Charge pairing and side-chain fit in an antibody against a HEAT repeat protein

A binding site rich in charged residues poses a problem of compensation: each charge that a binder covers loses contact with water and needs a suitable partner in return. The site considered here, on a HEAT repeat domain-containing protein from Pseudomonadota, mixed acidic, basic and hydrophobic side chains across several helices and loops. All structures and binding outcomes described below were computed, and none was measured in an experiment.

The target sequence was: MKQMNTTIDEFFKLAAHAEFIAENAMDQPLEPALEVVLSFVQSHLDQRFEFATAFLDVLRDPEKGPPELVEYCMHELKWPEVREAIQAWLDSERSERVRHVLRKQLLAFDENWYDANFYDRFKP

The starting antibody Fv was: VH: QVQLVQSGAEVKKPGASVKVSCKASGYSFIRRNINWVRQAPGQGLEWMGDIYPNDGDTQYDKKFQGRVTMTRDTSISTAYMELSRLRSDDTAVYYCARESRLSVLYGSKIVWGQGTTVTVSS VL: DIQMTQSPSFLSASVGDRVTITCRASQGIYNYLAWYQQKPEKAPKRLIYAASKLQSGVPSRFSGSGSGTEFTLTISSLQPEDFATYYCQQVPDTSMTFGQGTKLEIK

A model of the two together, with the target as the first chain:
């Protein structure tokens, strides 16, 4: 019998909802949907490595969630394995457009992340 | 509902400039790239460049470098494309299109404006 | 700059036919390729991204394949609404160039 990871399935459902808000909702703020995902991840930290893979899957496939999800969660969590995976991708990536996007993702790991100003959680 | 509404048709003489506007609604304007693509009569699609409205960062195709300027006004959720020193072969329909800021290859959702016809004739 | 060459430029086919359109890049672009459909006097619609991934809401009769320099768009059973012009687009360069297009018409 094949076992399914229902926690990771729920992560992707929550991430897909955030994508729906980001793409389709007039004037509805995105942050509450991102916060739901962050809180979910923080309540299941025993699956940290599975979540780290899931965050990278979001970056590689925007159908799975908005790029803001990775930035928001990683600014709070600062997981080195996610940062290192993004850096390794950047180091091997030949497309300057993709490299540009990955550099912007890496900025979210910095305490002085400029886009933090758009989020209530991260305002001084 | 996500929508991009462009300014109306323009008729210009050679040597003039044109500025096409693209007003966005139904999503967070600053978080998604706006691309500009044109199509001359009977011809294929031609990517001109893009802008990330958050910081105003732009990339232009080489053939338009020096003649195109892409800007935005975040207070009214509007992107602009200005093309200078117009020639008759700039006659085309000009489109704006919203995509994920990661890239066109990774964006699953793209929304196009209705197009703006620019005619350049002497 | 990376040049994109589509073939054929023009294709005549019947409803129900299997149709194949090819796109060739002048240098390797991995899977950084998209396919678009455009109907007369309408904006283009993206069908495929990352060479083979189907956009949401696009019928499963559309599929994409290839990597490197050779890419294929396939329509498994042509429908009346599929008669349009199809474009490939590459992204790995700082310019995102389109192929010249393939016009698909009713036989």

Numbering runs sequentially along each chain. Antibody residues are marked VH or VL, and unmarked residues belong to the target. Each mutant was made from, and compared with, the best design up to that point, called the template.

The first mutant, VH R101Y, replaced a CDR-H3 arginine that formed salt bridges with Glu71 and Asp115. It ranked about level with the template and was not adopted. The tyrosine lay against Val101, while VH Leu102 left Pro67 and VL Pro92 lost its backbone hydrogen bond to Ser95. The new nonpolar contact may have roughly offset the losses.

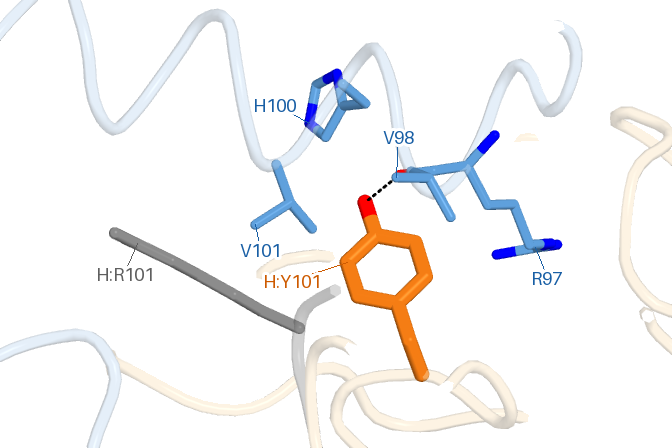
VH R101Y is shown near Arg97, Val98, His100 and Val101, with the old binder laid onto the new pose, the old side chain gray, the new one orange and target residues blue. These views use one predicted model apiece and draw its polar contacts as dashes; the text goes by what most predictions agree on, which may be fewer bonds.

VH N54E changed a CDR-H2 asparagine that rested against Phe118. Computed binding went down. The mutant could not be placed reliably on the target, so no contacts were available to explain the decline.

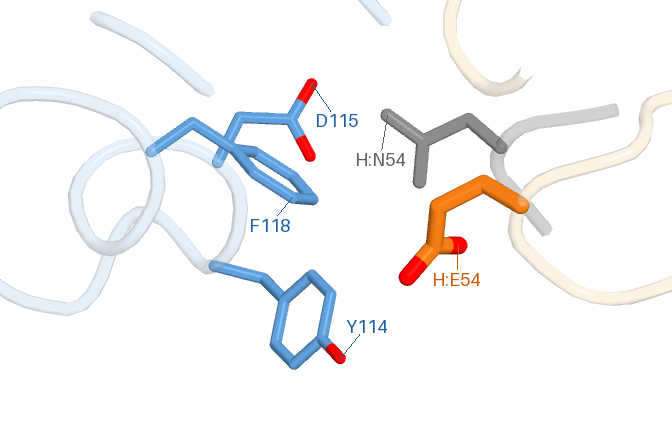
VH N54E is superimposed on the template's pose beside Tyr114, Asp115 and Phe118.

In CDR-L3, VL M96L exchanged a methionine lying against Arg97 for leucine. This mutant was a better predicted binder and became the template. The leucine kept the contact, and VL Val91 now met Arg97 as well. Arginine offers a hydrocarbon stem beneath its charged tip, and the branched, less flexible leucine may have organized the packing around it more effectively.

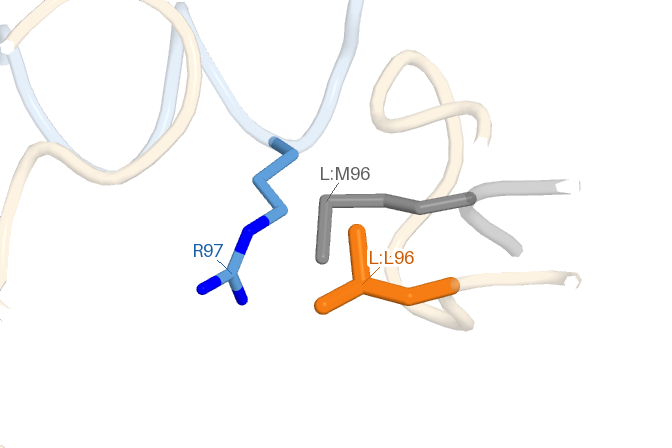
VL M96L is shown next to Arg97.

VH Y52E + VL V91G altered a CDR-H2 tyrosine that touched and hydrogen-bonded to Asp115, together with the valine beside Arg97. The pair ranked higher, and both substitutions were carried forward. VH Glu52 lay against His100, hydrogen-bonded to it and formed a salt bridge with Lys104. VL Gly91 only grazed Ser95 and Arg97, but VL Thr94 gained a backbone hydrogen bond to Arg97. The carboxylate plausibly suited this basic patch, and glycine may have let CDR-L3 settle closer, although their contributions could not be separated.

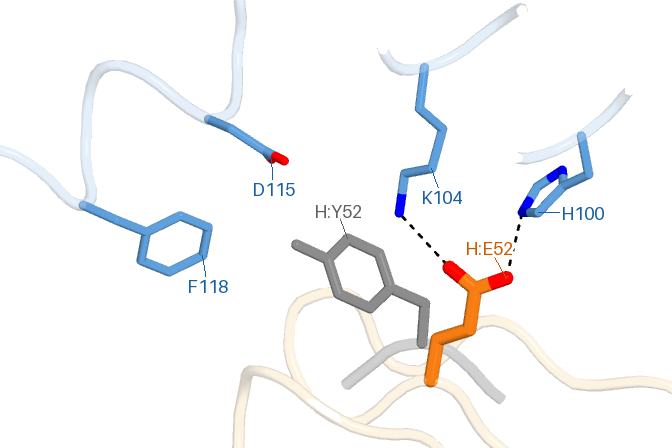
VH Y52E is shown among His100, Lys104, Asp115 and Phe118.

VH G26F + VL G91W put aromatic rings in place of glycines, the first lightly touching Asn24, Ala25 and Met26, the second Ser95 and Arg97. The mutant underperformed in silico. VH Phe26 reached Met26, VL Trp91 covered Arg97 and Val98, and VH Tyr106 engaged Leu59 and Arg60, but VH Arg98 lost its hydrogen bond to the Glu23 backbone. The added packing may have come at the price of loop conformations that glycine allowed.

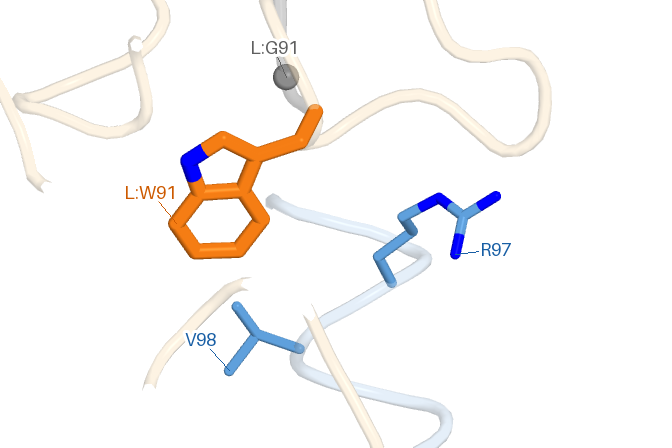
VL G91W is shown with Arg97 and Val98.

VL Y30F removed the hydroxyl from a CDR-L1 tyrosine that leaned on Arg94. Computed binding was essentially unchanged, and the template was retained. Phenylalanine preserved the contact, while VH Arg101 picked up Val101 and VH Leu102 picked up Val98. The ring therefore seemed to matter more than its hydroxyl.

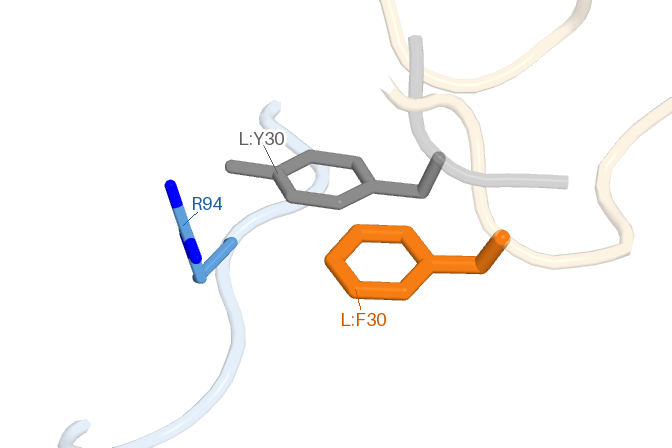
VL Y30F is shown alongside Arg94.

VH D55I + VL Y32W replaced an aspartate paired with Lys104 and a tyrosine that hydrogen-bonded to Glu93 while resting on Ser95. The combination was predicted to destabilize the complex. VH Ile55 found no lasting partner, and VL Trp32 contacted Ser95 and Val98 without bonding to Glu93. Nearby, VL Tyr30 lost Arg94, and VL Pro92 lost Ser95 and its backbone bond with Glu96. Either the missing charge pair or the disturbed VL loops could have been responsible.

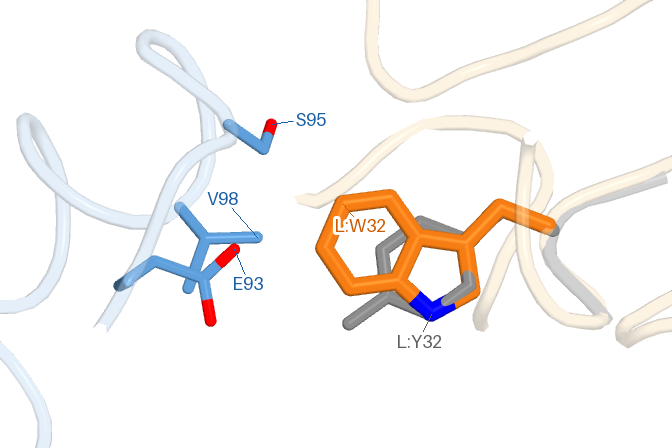
VL Y32W is shown near Glu93, Ser95 and Val98, with the old binder overlaid on the new pose.

Within CDR-H1, VH G26D + VH R32Y changed the glycine bordering Asn24, Ala25 and Met26 and an arginine bridged to Glu23 and Glu68. The result was a poorer predicted binder. VH Asp26 made only glancing contact, and VH Tyr32 hydrogen-bonded to Glu23 and the Ala22 backbone. VH Arg31 gained a salt bridge with Glu68 but left Tyr119. Neutral hydrogen bonds probably replaced the ion pairs incompletely, and the added negative charge may also have been unfavorable near this acidic surface.

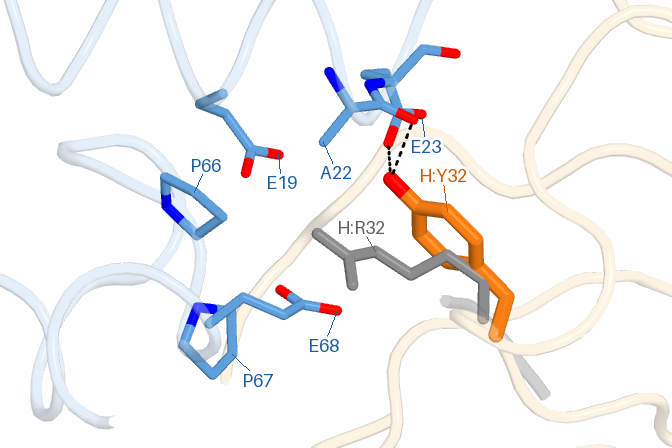
VH R32Y is shown with nearby residues including Glu19, Ala22, Glu23 and Glu68.

VH E52Y + VH L102F restored tyrosine in place of the glutamate engaging His100 and Lys104, and enlarged a leucine that just brushed Arg97. This mutant ranked lower. VH Phe102 settled against Leu59 and Val101, whereas VH Tyr52 scarcely reached Lys104. Together with the earlier gain, this suggested a preference for glutamate at VH position 52, although neither mutant tested it alone.

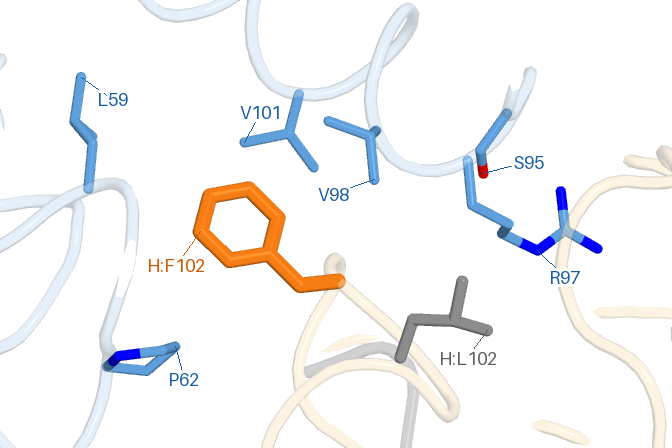
VH L102F is shown amid Leu59, Pro62, Arg97, Val98 and Val101.

VH R98N + VH R101D exchanged two CDR-H3 arginines, the first holding Glu23 by both side chain and backbone, the second by then only skimming Pro67. Computed binding fell. The antibody shifted on the target, with VH Asn98 making no persistent contact and VH Asp101 pairing with Arg97. VH Arg31 moved from Tyr119 to Glu19, Ala22 and Glu23, and VH Ile30 lost Phe118. Since VH position 101 had tolerated tyrosine, the likelier causes were the loss of VH Arg98 or the newly introduced negative charge.

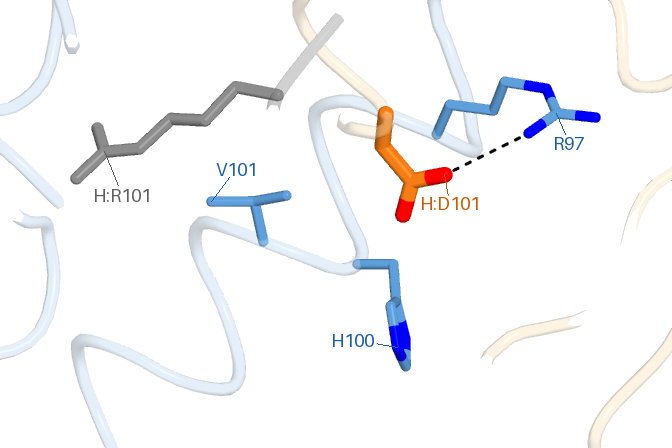
VH R101D is shown by Arg97, His100 and Val101, with the old binder superimposed on the new pose.

VH R31D reversed the charge of an arginine that lay against Leu30, Glu68 and Tyr119 and hydrogen-bonded to the last of these. The mutant was a far poorer predicted binder. Aspartate hardly reached Leu30 or Glu68, and VL Tyr30 lost Arg94, although VH Arg32 gained a bond to the Ala22 backbone. The short side chain presumably gave up the arginine's packing while placing like charge near Glu68.

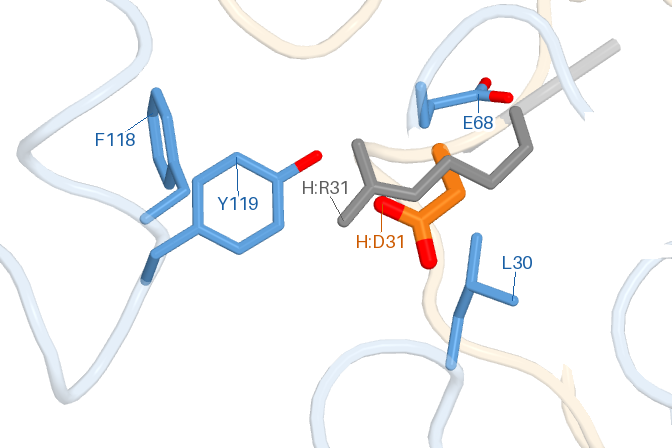
VH R31D is shown with Leu30, Glu68, Phe118 and Tyr119.

VL Y32S + VL G91E altered the tyrosine contacting Glu93 and Ser95 and the glycine adjoining Ser95 and Arg97. Computed binding dropped sharply. No dependable pose emerged, leaving the structural cause unknown. The outcome was consistent with a preference for tyrosine at VL position 32 or for a small residue at VL position 91, without distinguishing between them.

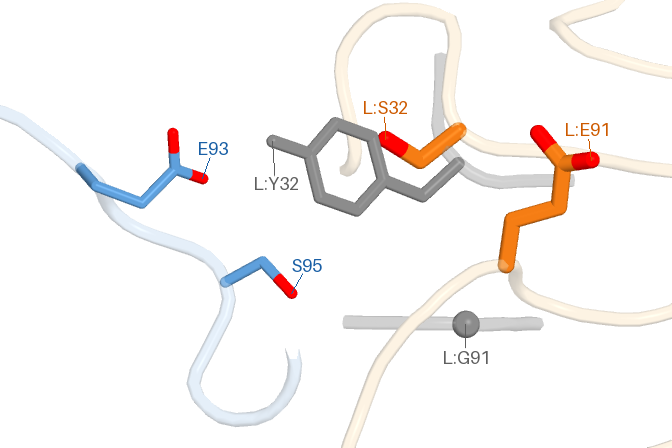
VL Y32S + VL G91E is overlaid on the template's pose near Glu93 and Ser95.

VL P92K + VL T94L changed a proline that touched Ser95 and shared a backbone hydrogen bond with Glu96, and a threonine with a backbone bond to Arg97. The mutant outperformed the template in silico and replaced it. Both bonds survived, VL Lys92 added a backbone bond to Ser95, and VL Leu94 nestled against Glu96 and Arg97. Elsewhere, VH Asp57 paired with Lys104, VH Asp55 met Tyr114 and VH Leu102 met Val98. As the lysine formed no salt bridge, the joint benefit probably arose from backbone fit and nonpolar packing.

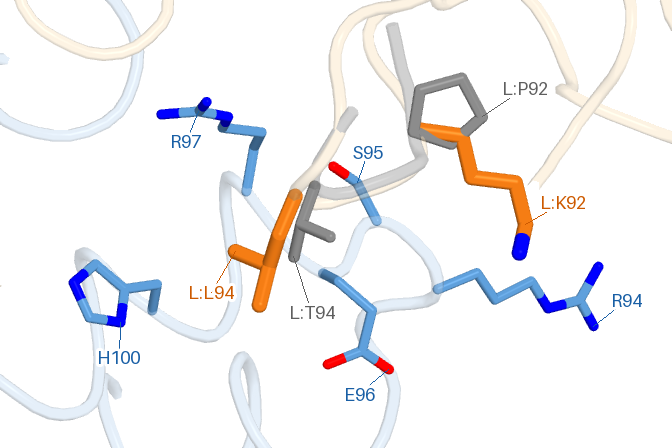
VL P92K + VL T94L is shown along Arg94, Ser95, Glu96, Arg97 and His100.

VH R101Y was then made in this template, where the arginine contacted Pro67 and Val101 and paired with Glu71. The ranking hardly moved, and arginine stayed. Tyrosine lay against Pro62, Pro67 and Val101, again suggesting that ring packing could stand in for a salt bridge here.

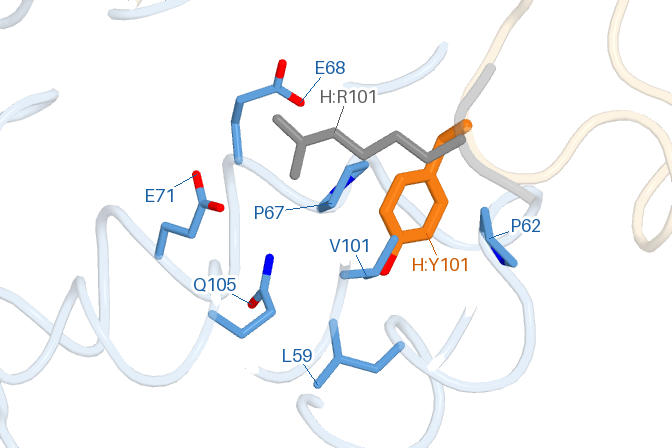
VH R101Y is shown with surrounding residues including Pro62, Pro67, Glu71 and Val101.

VH R32N + VL Y32R replaced the arginine now bridged to Glu19, Glu23 and Glu68 and the tyrosine at Glu93 and Ser95. These substitutions were predicted to destabilize the complex severely. VH Asn32 held no stable contact, and VH Arg31 lost its packing against Tyr119. VL Arg32 did pair with Glu93, and VL Lys92 gained contacts with Ser95 and Arg97. These gains apparently could not repay the loss at the acidic cluster, though removing the tyrosine may also have contributed.

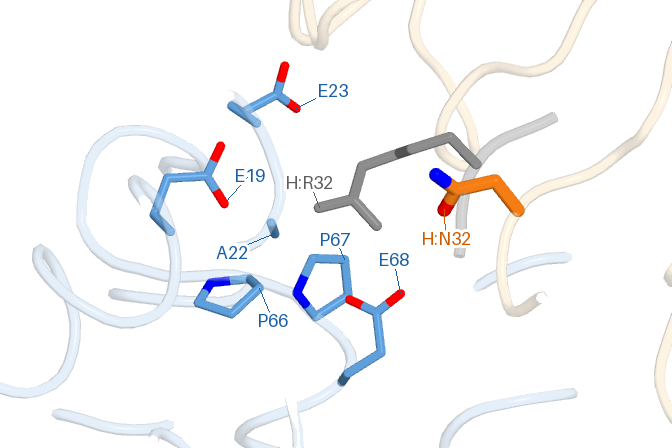
VH R32N is shown near Glu19, Ala22, Glu23 and Glu68.

VH S28Y enlarged a CDR-H1 serine in faint contact with Ala22 and Ala25. Computed binding went up, and the substitution was kept. VH Tyr28 rested on Ala22 and Leu30 and formed a backbone-to-backbone hydrogen bond with Ala22. VH Tyr27 now touched Glu23, and VH Arg31 traded Tyr119 for a salt bridge with Glu71. The ring probably covered a hydrophobic patch that serine was too small to use.

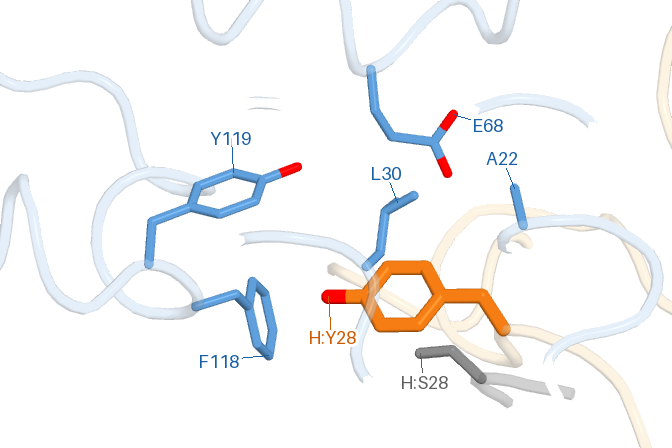
VH S28Y is shown with Ala22, Leu30, Glu68, Phe118 and Tyr119.

The best design overall combined VH S28Y + VH Y52E with VL V91G + VL P92K + VL T94L + VL M96L. It ranked far higher than the starting antibody, and its interface was predicted with confidence.

Its sequence was: VH: QVQLVQSGAEVKKPGASVKVSCKASGYYFIRRNINWVRQAPGQGLEWMGDIEPNDGDTQYDKKFQGRVTMTRDTSISTAYMELSRLRSDDTAVYYCARESRLSVLYGSKIVWGQGTTVTVSS VL: DIQMTQSPSFLSASVGDRVTITCRASQGIYNYLAWYQQKPEKAPKRLIYAASKLQSGVPSRFSGSGSGTEFTLTISSLQPEDFATYYCQQGKDLSLTFGQGTKLEIK

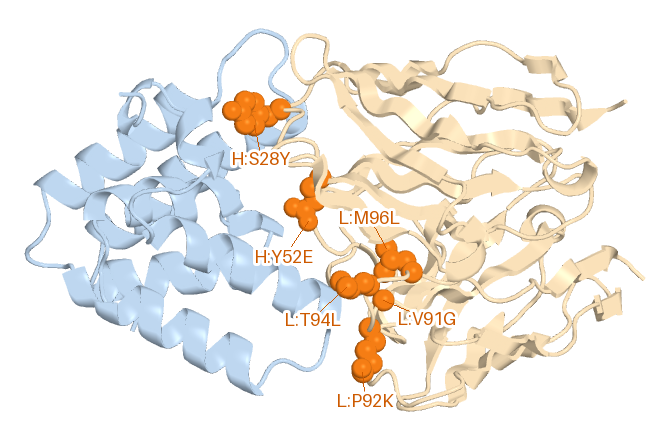
The whole final complex is shown with the target pale blue, the antibody pale orange and side chains that differ from the start as orange spheres.

Taken together, the predictions favored a binder that matched the target's charge patch by patch. The acidic surface of Glu19, Glu23, Glu68 and Glu71 called for arginines at VH positions 31, 32 and 98, with the most direct evidence at VH position 31. The basic surface called for carboxylates: VH Asp50 at Arg97, and VH Glu52, VH Asp55 and VH Asp57 around His100 and Lys104.

Around these charges, the predictions favored tyrosine at VH position 28 over Ala22 and Leu30, asparagine at VH position 54 beside Asp115 and Phe118, an aromatic ring at VL position 30 and tyrosine at VL position 32. CDR-L3 fared best with leucines at VL positions 94 and 96 against Arg97, glycine at VL position 91 and backbone hydrogen bonds to Glu96 and Arg97. VH position 101 accepted either arginine or tyrosine. The changes to avoid were acidic residues at VH positions 31 and 54 and, on the less direct evidence of paired substitutions, replacing the glycines at VH position 26 and VL position 91 or giving up the salt bridges to Glu23 and Lys104.